Shaping an Antibody Fv Against a Bacterial Mop Domain-Containing Protein

The target is a bacterial Mop domain-containing protein, and the sequence used here may represent just one of its domains. The site is a patch of beta strands, bordered by loops and a short helix. The binder is an antibody Fv, with a heavy and a light variable domain. All structures and binding effects described here come from computation rather than measurement.

Target sequence: MAAFVGTETIVPGRVQEVADGLAAVKVGERLIEAGGEVAAGDGVLVCIRPEDVTLGPPGDGGPTSARNRLPATVTRITPAGPWVRVELDAGFPLVALITKQSLEELSLAPGSAAVATLKATAVHLIRRQVTGDR

Starting Fv: VH: QVQLVQSGAEVKKPGASVKVSCKASGYTFTYPASHWVRQAPGQGLEWMGNIYTSSGSTNYAEKFKNRVTMTRDTSISTAYMELSRLRSDDTAVYYCARLGNGSNTLYWGQGTLVTVSS VL: DIVMTQSPLSLPVTPGEPASISCRSSQNLESVLEIYYLEWYLQKPGQSPQLLIYKASNRDSGVPDRFSGSGSGTDFTLKISRVEAEDVGVYYCFQRSHDLSTFGQGTKVEIK

Modelled complex:
Amino acid sequence: MAAFVGTETIVPGRVQEVADGLAAVKVGERLIEAGGEVAAGDGVLVCIRPEDVTLGPPGDGGPTSARNRLPATVTRITPAGPWVRVELDAGFPLVALITKQSLEELSLAPGSAAVATLKATAVHLIRRQVTGDR
Amino acid sequence: QVQLVQSGAEVKKPGASVKVSCKASGYTFTYPASHWVRQAPGQGLEWMGNIYTSSGSTNYAEKFKNRVTMTRDTSISTAYMELSRLRSDDTAVYYCARLGNGSNTLYWGQGTLVTVSS
Amino acid sequence: DIVMTQSPLSLPVTPGEPASISCRSSQNLESVLEIYYLEWYLQKPGQSPQLLIYKASNRDSGVPDRFSGSGSGTDFTLKISRVEAEDVGVYYCFQRSHDLSTFGQGTKVEIK
Repeated sequence: MAAFVGTETIVPGRVQEVADGLAAVKVGERLIEAGGEVAAGDGVLVCIRPEDVTLGPPGDGGPTSARNRLPATVTRITPAGPWVRVELDAGFPLVALITKQSLEELSLAPGSAAVATLKATAVHLIRRQVTGDR
Repeated sequence: QVQLVQSGAEVKKPGASVKVSCKASGYTFTYPASHWVRQAPGQGLEWMGNIYTSSGSTNYAEKFKNRVTMTRDTSISTAYMELSRLRSDDTAVYYCARLGNGSNTLYWGQGTLVTVSS
Repeated sequence: DIVMTQSPLSLPVTPGEPASISCRSSQNLESVLEIYYLEWYLQKPGQSPQLLIYKASNRDSGVPDRFSGSGSGTDFTLKISRVEAEDVGVYYCFQRSHDLSTFGQGTKVEIK
């Protein structure tokens, strides 16, 4: 519980498969890669911190170490102290934290297309209670 | 270059429904929101709502929320607006609009005239 | 819904003279750090609306520099420094700073 203070994206998901220590988790219509000790069929909460989300322009996806590349639409832009909080529709609700300079360089506005990227190591899974028929 | 092509003009009777389509083309045009705006003859522009392409989530203006349904089919880059229980004062040109990628500009479809007459 | 109120609704002009259109919102439109997702559109007769100004004060590409936008908070202004005959039409302010977007009523600009 304390580890989730400041976590703005907490969404339900289901583990579809696990290979080589990486889980493919279905969240809405998206597959998200995450690390963690989970098994196929597990219900989970997918937790993503806003500072772990990088925003980029649509269509350009040069290679990076980030396993998750999520096409998204900006839904809301609000202040977060010295930062800018960007809410996104990535197939599920997602929140990013960026600078005003980045907001302007990316020409972001409500309704804009963007690509959100994040590493599998930044996606934290909490197992939900397993039913008896698991 | 983004292009938005809307379905053709329609004539409807009061009480019917109409579904207007808006097909987007433009290779880099991916997941921006689609907006719907109408304009009755001699009247101003009126925002009806939008739809977010990835999730299909919608926001509807209060005036229309009980009669409008916005959907999309991402496989053919097409947004839809359906207005039900039509009245004569729903006679208008209906526009779709989307942001261009990396742009602050809304790109507008050519408009679809819907005439509601008894 | 945020109400956008334009003034005047009708604006007869003499070519070569300045013109000014006011737009007032029912709520503060500031998104972040003095950014306002407020736009001005011109709709010429028989045409789709065309963007003039975005983010309250930025001219869209190709828009003549006689057009300027200003304002903050709830009060916004479009100015035309010297009206030309091609500037006739209906001007709309449009806010998309919030989940529900809204147009002003429009200001019809015509030559006297």

Residues are numbered sequentially along each chain. Antibody residues are labelled heavy or light, and all others belong to the target. Each design is made from the best one so far, called the parent, and compared with it.

The first design changes heavy tyrosine 31 to methionine and heavy leucine 99 to phenylalanine. The tyrosine, in CDR-H1, rests on Pro71 and hydrogen bonds through its backbone to Thr73, while the leucine, in CDR-H3, lies against Gly111 and Ser112. The pair is predicted to be harmless but no improvement, so the parent stays. Packing on Pro71 and Ser112 disappears, but the bond to Thr73, which needs no particular side chain, survives.

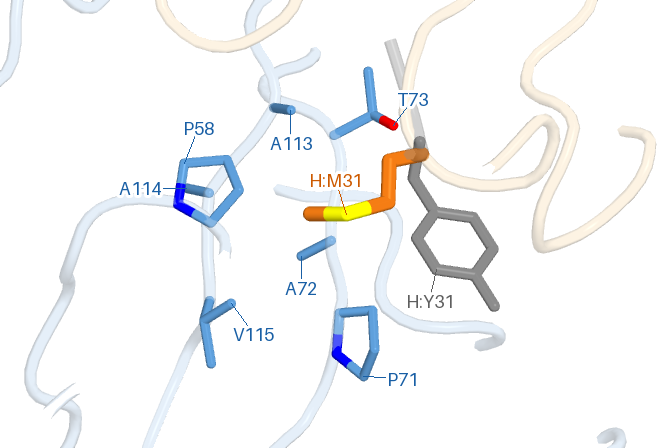
Heavy tyrosine 31 to methionine near Pro71 and Thr73, with the old side chain in gray, the new one in orange and target residues in blue. The close-ups each come from a single predicted structure, whose polar contacts are dashed; the discussion ignores those that don't recur across predictions.

Next, light tyrosine 37 goes to phenylalanine. This CDR-L1 residue packs against Ile77, Ala109 and Pro110 and hydrogen bonds to the backbone of Leu108. The swap is expected neither to help nor to hurt, and is not kept. Phenylalanine loses the hydrogen bond but retains all the packing, which suggests that the ring matters more than the hydroxyl.

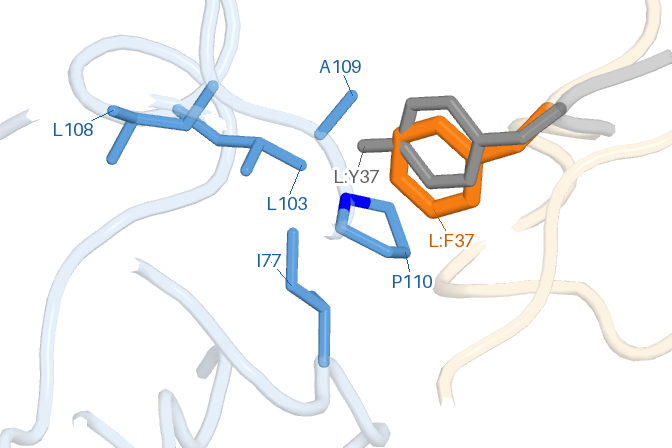
Light tyrosine 37 to phenylalanine beside Ile77, Leu108, Ala109 and Pro110.

In CDR-H2, heavy tyrosine 52 lies across Thr73, Thr75 and Asp89. Changing it to glutamine is predicted to be harmful, and the parent stands. Glutamine reaches Thr75 and Asp89 but not Thr73, probably because a narrow, flexible side chain covers less of the strand surface than a flat ring.

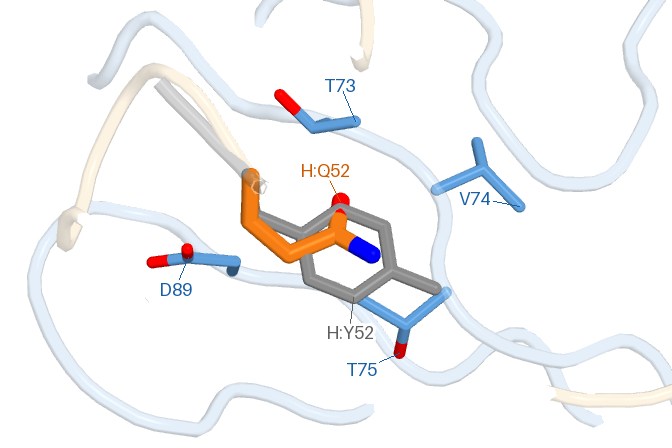
Heavy tyrosine 52 to glutamine beside Thr73, Thr75 and Asp89.

Another design combines heavy tyrosine 52 to phenylalanine with light tyrosine 37 to aspartate, altering the ring over the threonines and the ring against Ile77 and Pro110. The combination is predicted to be severely damaging and is dropped. No reliable bound arrangement emerges, so there are no contacts to read. A charge on a nonpolar patch is a plausible cause, but this design cannot separate the two swaps.

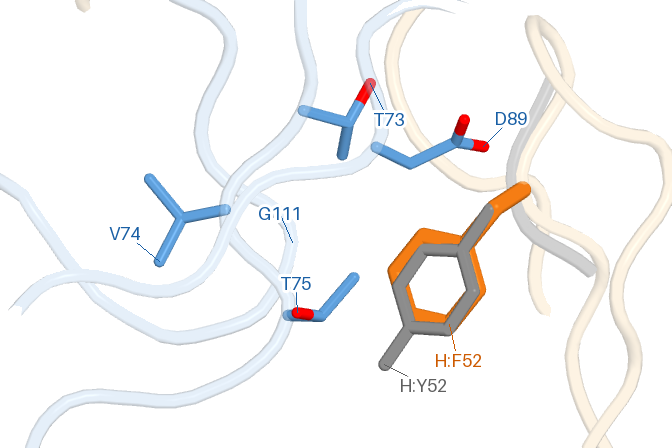
Heavy tyrosine 52 to phenylalanine near Thr73, Thr75 and Asp89.

Heavy alanine 33 to glycine is then paired with light tyrosine 37 to histidine. The alanine touches Gly111 and shares a backbone-to-backbone hydrogen bond with it, next to the tyrosine's patch at Pro110. These swaps are expected to hurt badly, and neither is kept. Again the complex cannot be modelled with confidence. Glycine may loosen the backbone, and histidine is smaller and more polar than tyrosine, so either could contribute.

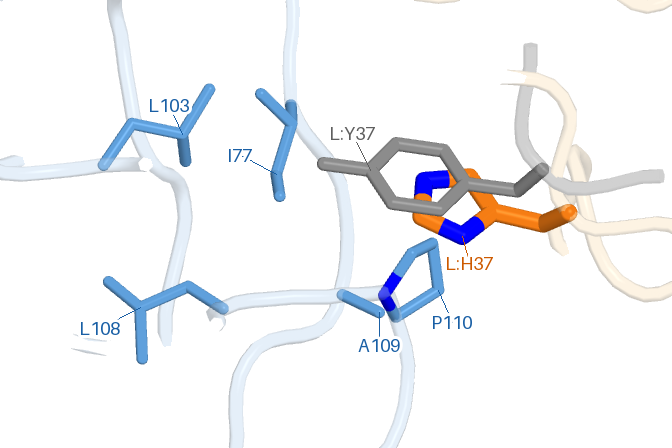
Light tyrosine 37 to histidine beside Ile77, Ala109 and Pro110.

The next design changes heavy asparagine 101 to glycine and light tyrosine 36 to tryptophan. The asparagine, in CDR-H3, touches Pro58, whereas the tyrosine has no consistent contact with the target. Together they are predicted to be advantageous, and this design becomes the parent. Neither new residue holds the target directly. Instead, heavy Gly102 gains a backbone hydrogen bond to Ser107, and heavy Asn104 bonds to the Ser107 backbone and packs on Ser112. Glycine may let CDR-H3 settle differently, though the tryptophan could also be responsible.

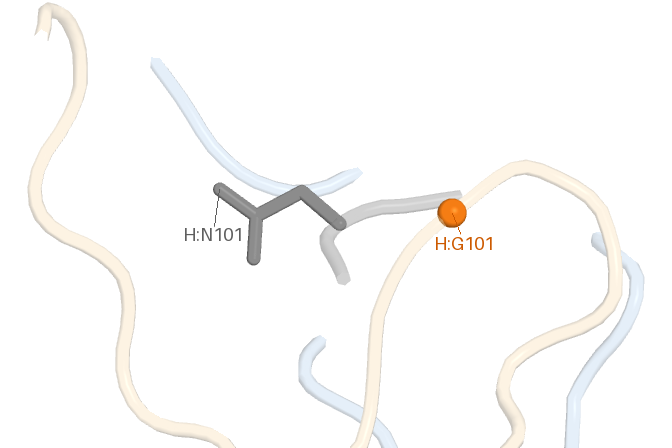
Heavy asparagine 101 to glycine, with the old binder laid onto the new pose and no target residue near enough to draw.

Heavy asparagine 104, now in contact with Ser107 and Ser112, is changed to glycine. A strongly harmful effect is predicted, so the asparagine stays. Glycine makes neither contact, and in the light chain Ser31 loses its hydrogen bond to Ile77 and Val32 its packing on Pro79. In this parent, the asparagine appears to steady both its own loop and the wider fit.

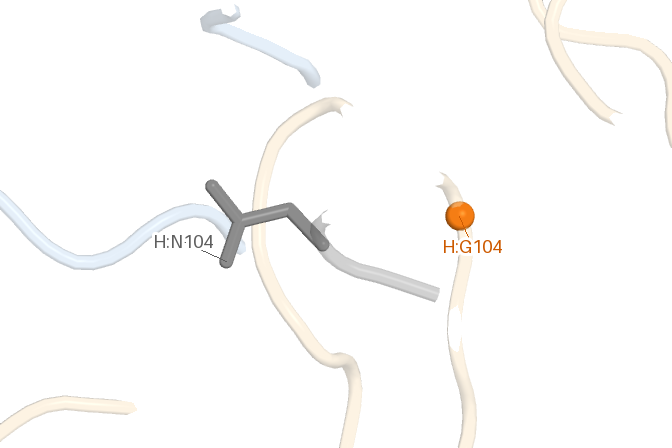
Heavy asparagine 104 to glycine, with the old binder laid onto the new pose and no target residue within drawing range.

Two light chain swaps follow, tyrosine 37 to leucine and arginine 96 to lysine. The tyrosine packs on Pro110 and its neighbours, and the arginine, in CDR-L3, hydrogen bonds to that proline's backbone. The pair is predicted to be very damaging and is set aside. With no dependable model of the complex, the cause is uncertain. Leucine preserves nonpolar character and lysine preserves charge, but neither reproduces the original shape.

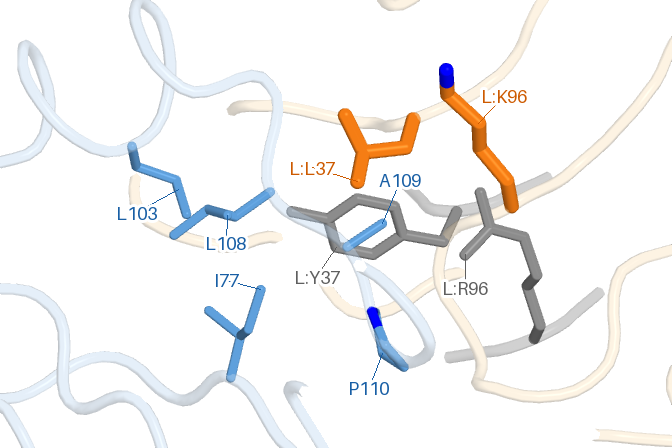
Light tyrosine 37 to leucine and light arginine 96 to lysine near Ile77, Ala109 and Pro110.

Heavy leucine 99, which lies against Gly111 and Ser112, next goes to threonine. This swap is expected to help, and it joins the parent. Threonine still packs on Gly111 and adds a hydrogen bond to its backbone, while heavy Asn104 gains a bond to Ser112. Glycine leaves the target's backbone exposed, so a small polar partner probably suits this spot.

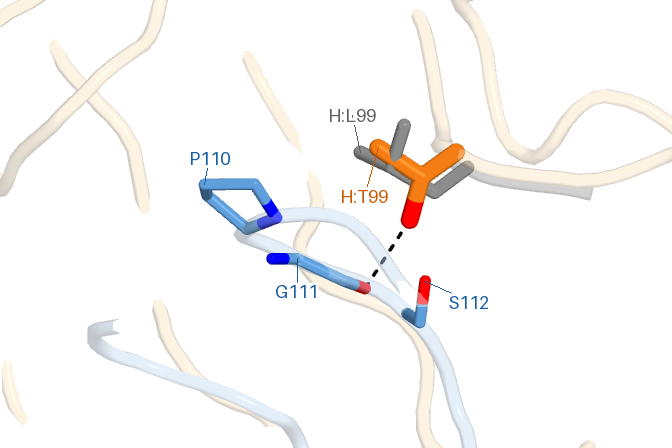
Heavy leucine 99 to threonine beside Pro110, Gly111 and Ser112.

The following design changes heavy serine 54 to tyrosine and light arginine 96 to isoleucine. The serine, in CDR-H2, hydrogen bonds to Arg30 and the Pro71 backbone and touches Asp89 and Ala90. The arginine bonds to the Pro110 backbone. The combination is predicted to be helpful and becomes the new parent. The tyrosine packs on Pro71, Ala72 and Asp89 and bonds to Asp89 through its backbone, and the isoleucine packs on Pro110. Heavy Phe29 now reaches Gly59 and Pro71, and light Ile35 reaches Glu104. Added packing seems to outweigh the lost hydrogen bonds, including those of heavy Asn104, though neither swap can be credited alone.

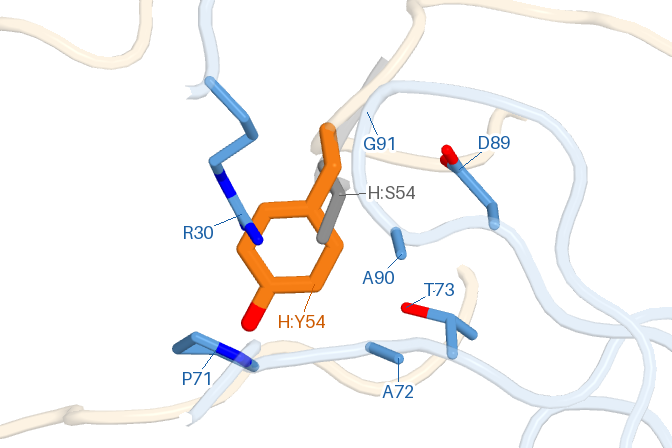
Heavy serine 54 to tyrosine among Arg30, Pro71, Ala72, Asp89 and Ala90.

Heavy tyrosine 52, still spanning Thr73, Thr75 and Asp89, is now changed to methionine. The swap is expected to hurt greatly and is discarded. Like glutamine, methionine keeps Thr75 and Asp89 but misses Thr73. Since a polar and a nonpolar replacement lose the same contact, the tyrosine's breadth is probably what counts.

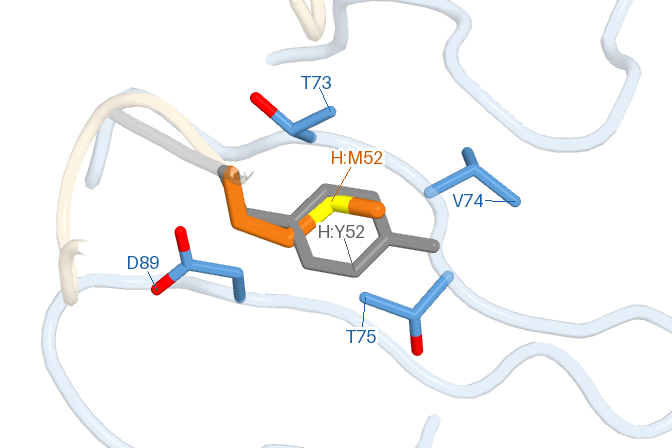
Heavy tyrosine 52 to methionine beside Thr73, Thr75 and Asp89.

Light tyrosine 37 to phenylalanine is tried in the current parent, where the tyrosine has its original packing and its bond to Leu108. The swap is predicted to be tolerated, without a gain, and the parent is unchanged. The ring holds Ile77, Ala109 and Pro110, and light Lys55 takes up a bond to the Leu108 backbone. Once more the hydroxyl looks dispensable.

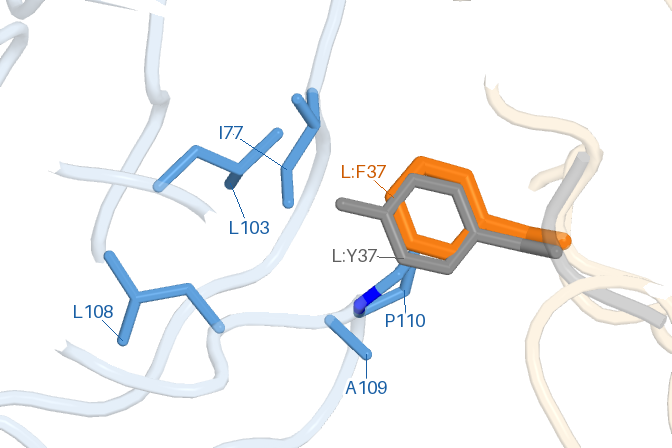
Light tyrosine 37 to phenylalanine near Ile77, Leu108, Ala109 and Pro110.

That swap is then combined with heavy tyrosine 31 to glycine, at a residue whose only remaining contact is its backbone bond to Thr73. This design is predicted to be harmless, about level with the parent, and does not replace it. Glycine keeps the bond and phenylalanine keeps its packing. Heavy Phe29 and Thr30 lose contacts around Pro58, Gly59 and Pro71, suggesting that this edge of the interface has some slack.

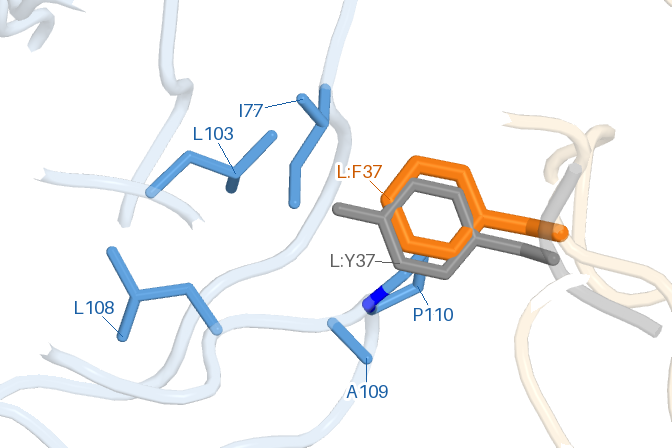
Light tyrosine 37 to phenylalanine with Ile77, Leu103, Ala109 and Pro110.

Light tyrosine 37 to aspartate now appears alone, replacing the ring that sits against Ile77, Ala109 and Pro110. The prediction is that it is highly damaging, so the tyrosine remains. Aspartate touches only Ala109, and although light Lys55 again bonds to Leu108, this does not make up the loss. A short, charged side chain probably cannot cover this nonpolar patch, which may also explain the earlier design containing it.

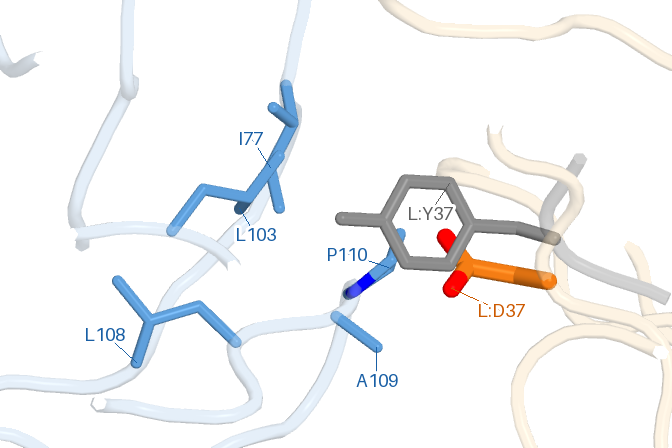
Light tyrosine 37 to aspartate beside Ile77, Ala109 and Pro110.

Heavy tyrosine 31 to asparagine is paired with light tyrosine 37 to glycine, changing the residue bonded to Thr73 and the ring on the Ile77 patch. The pair is expected to hurt severely and is not carried forward. Asparagine makes no lasting contact, glycine only grazes Pro110, and heavy Ala33 loses Gly111. Light Glu34 gains a salt bridge to Arg76, evidently too little to compensate. The missing ring is the likelier cause, since heavy position 31 has accepted other side chains, but the effects are not separated.

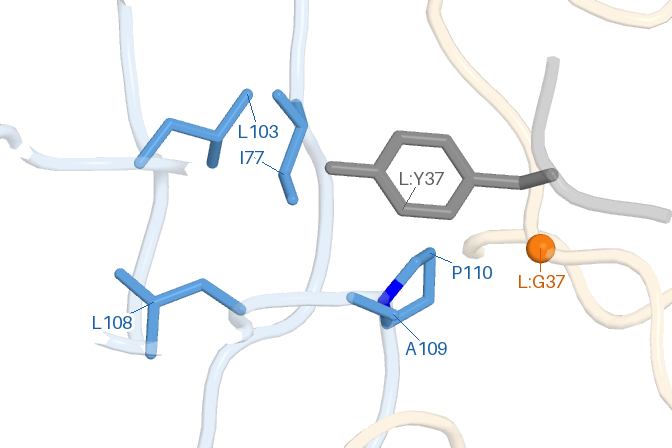
Light tyrosine 37 to glycine near Ile77, Ala109 and Pro110.

Heavy tyrosine 54, which packs on Pro71, Ala72 and Asp89, is changed to lysine. This is predicted to be very harmful, and the parent is retained. Lysine keeps the backbone bond to Asp89 and touches Pro71 and Ala90, but it loses Ala72 and brings a positive charge close to Arg30. Repulsion and the loss of the ring probably both contribute.

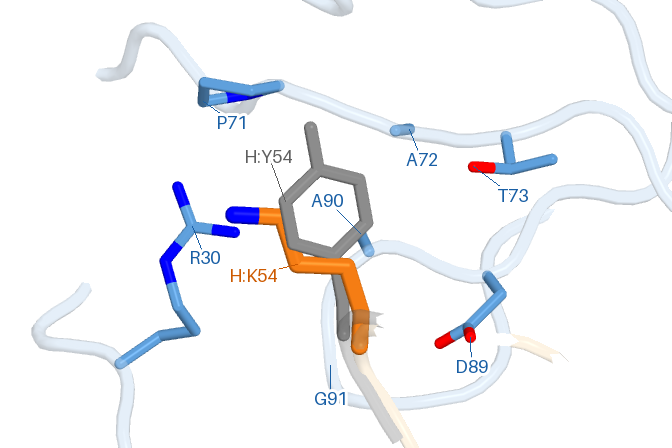
Heavy tyrosine 54 to lysine near Arg30, Pro71, Ala72 and Asp89.

The best design overall carries heavy Tyr54, Thr99 and Gly101 with light Trp36 and Ile96. Its interface is modelled with confidence, and it is predicted to bind far better than the starting Fv.

Final Fv: VH: QVQLVQSGAEVKKPGASVKVSCKASGYTFTYPASHWVRQAPGQGLEWMGNIYTYSGSTNYAEKFKNRVTMTRDTSISTAYMELSRLRSDDTAVYYCARTGGGSNTLYWGQGTLVTVSS VL: DIVMTQSPLSLPVTPGEPASISCRSSQNLESVLEIWYLEWYLQKPGQSPQLLIYKASNRDSGVPDRFSGSGSGTDFTLKISRVEAEDVGVYYCFQISHDLSTFGQGTKVEIK

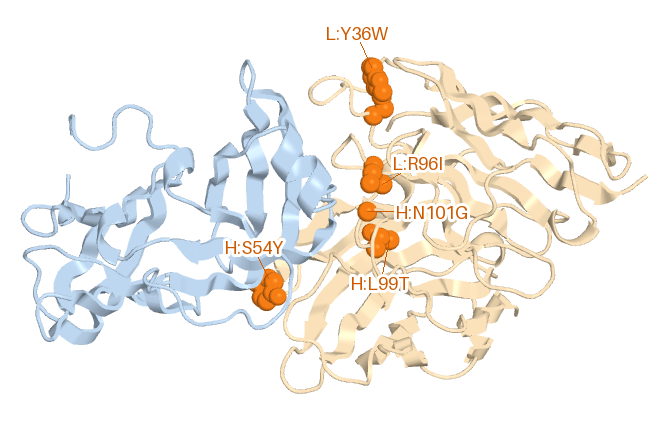
The final complex, with the target in pale blue, the binder in pale orange and side chains that differ from the start as orange spheres.

For this target, the predictions favor broad aromatic side chains at three positions. Light 37 needs tyrosine or phenylalanine against Ile77, Ala109 and Pro110. Heavy 52 does best with tyrosine across Thr73, Thr75 and Asp89, and heavy 54 with tyrosine over Pro71 and Ala72. Backbone hydrogen bonds from heavy 31 to Thr73 and heavy 33 to Gly111 accompany these rings, with considerable freedom of side chain at heavy 31.

The predictions also favor a small polar residue at heavy 99 and retaining heavy Asn104, although neither holds a steady target contact in the final model. Isoleucine at light 96, glycine at heavy 101 and tryptophan at light 36 are supported only as members of pairs. They argue against a short or charged residue at light 37, a slender side chain at heavy 52, and a positive charge at heavy 54 beside Arg30.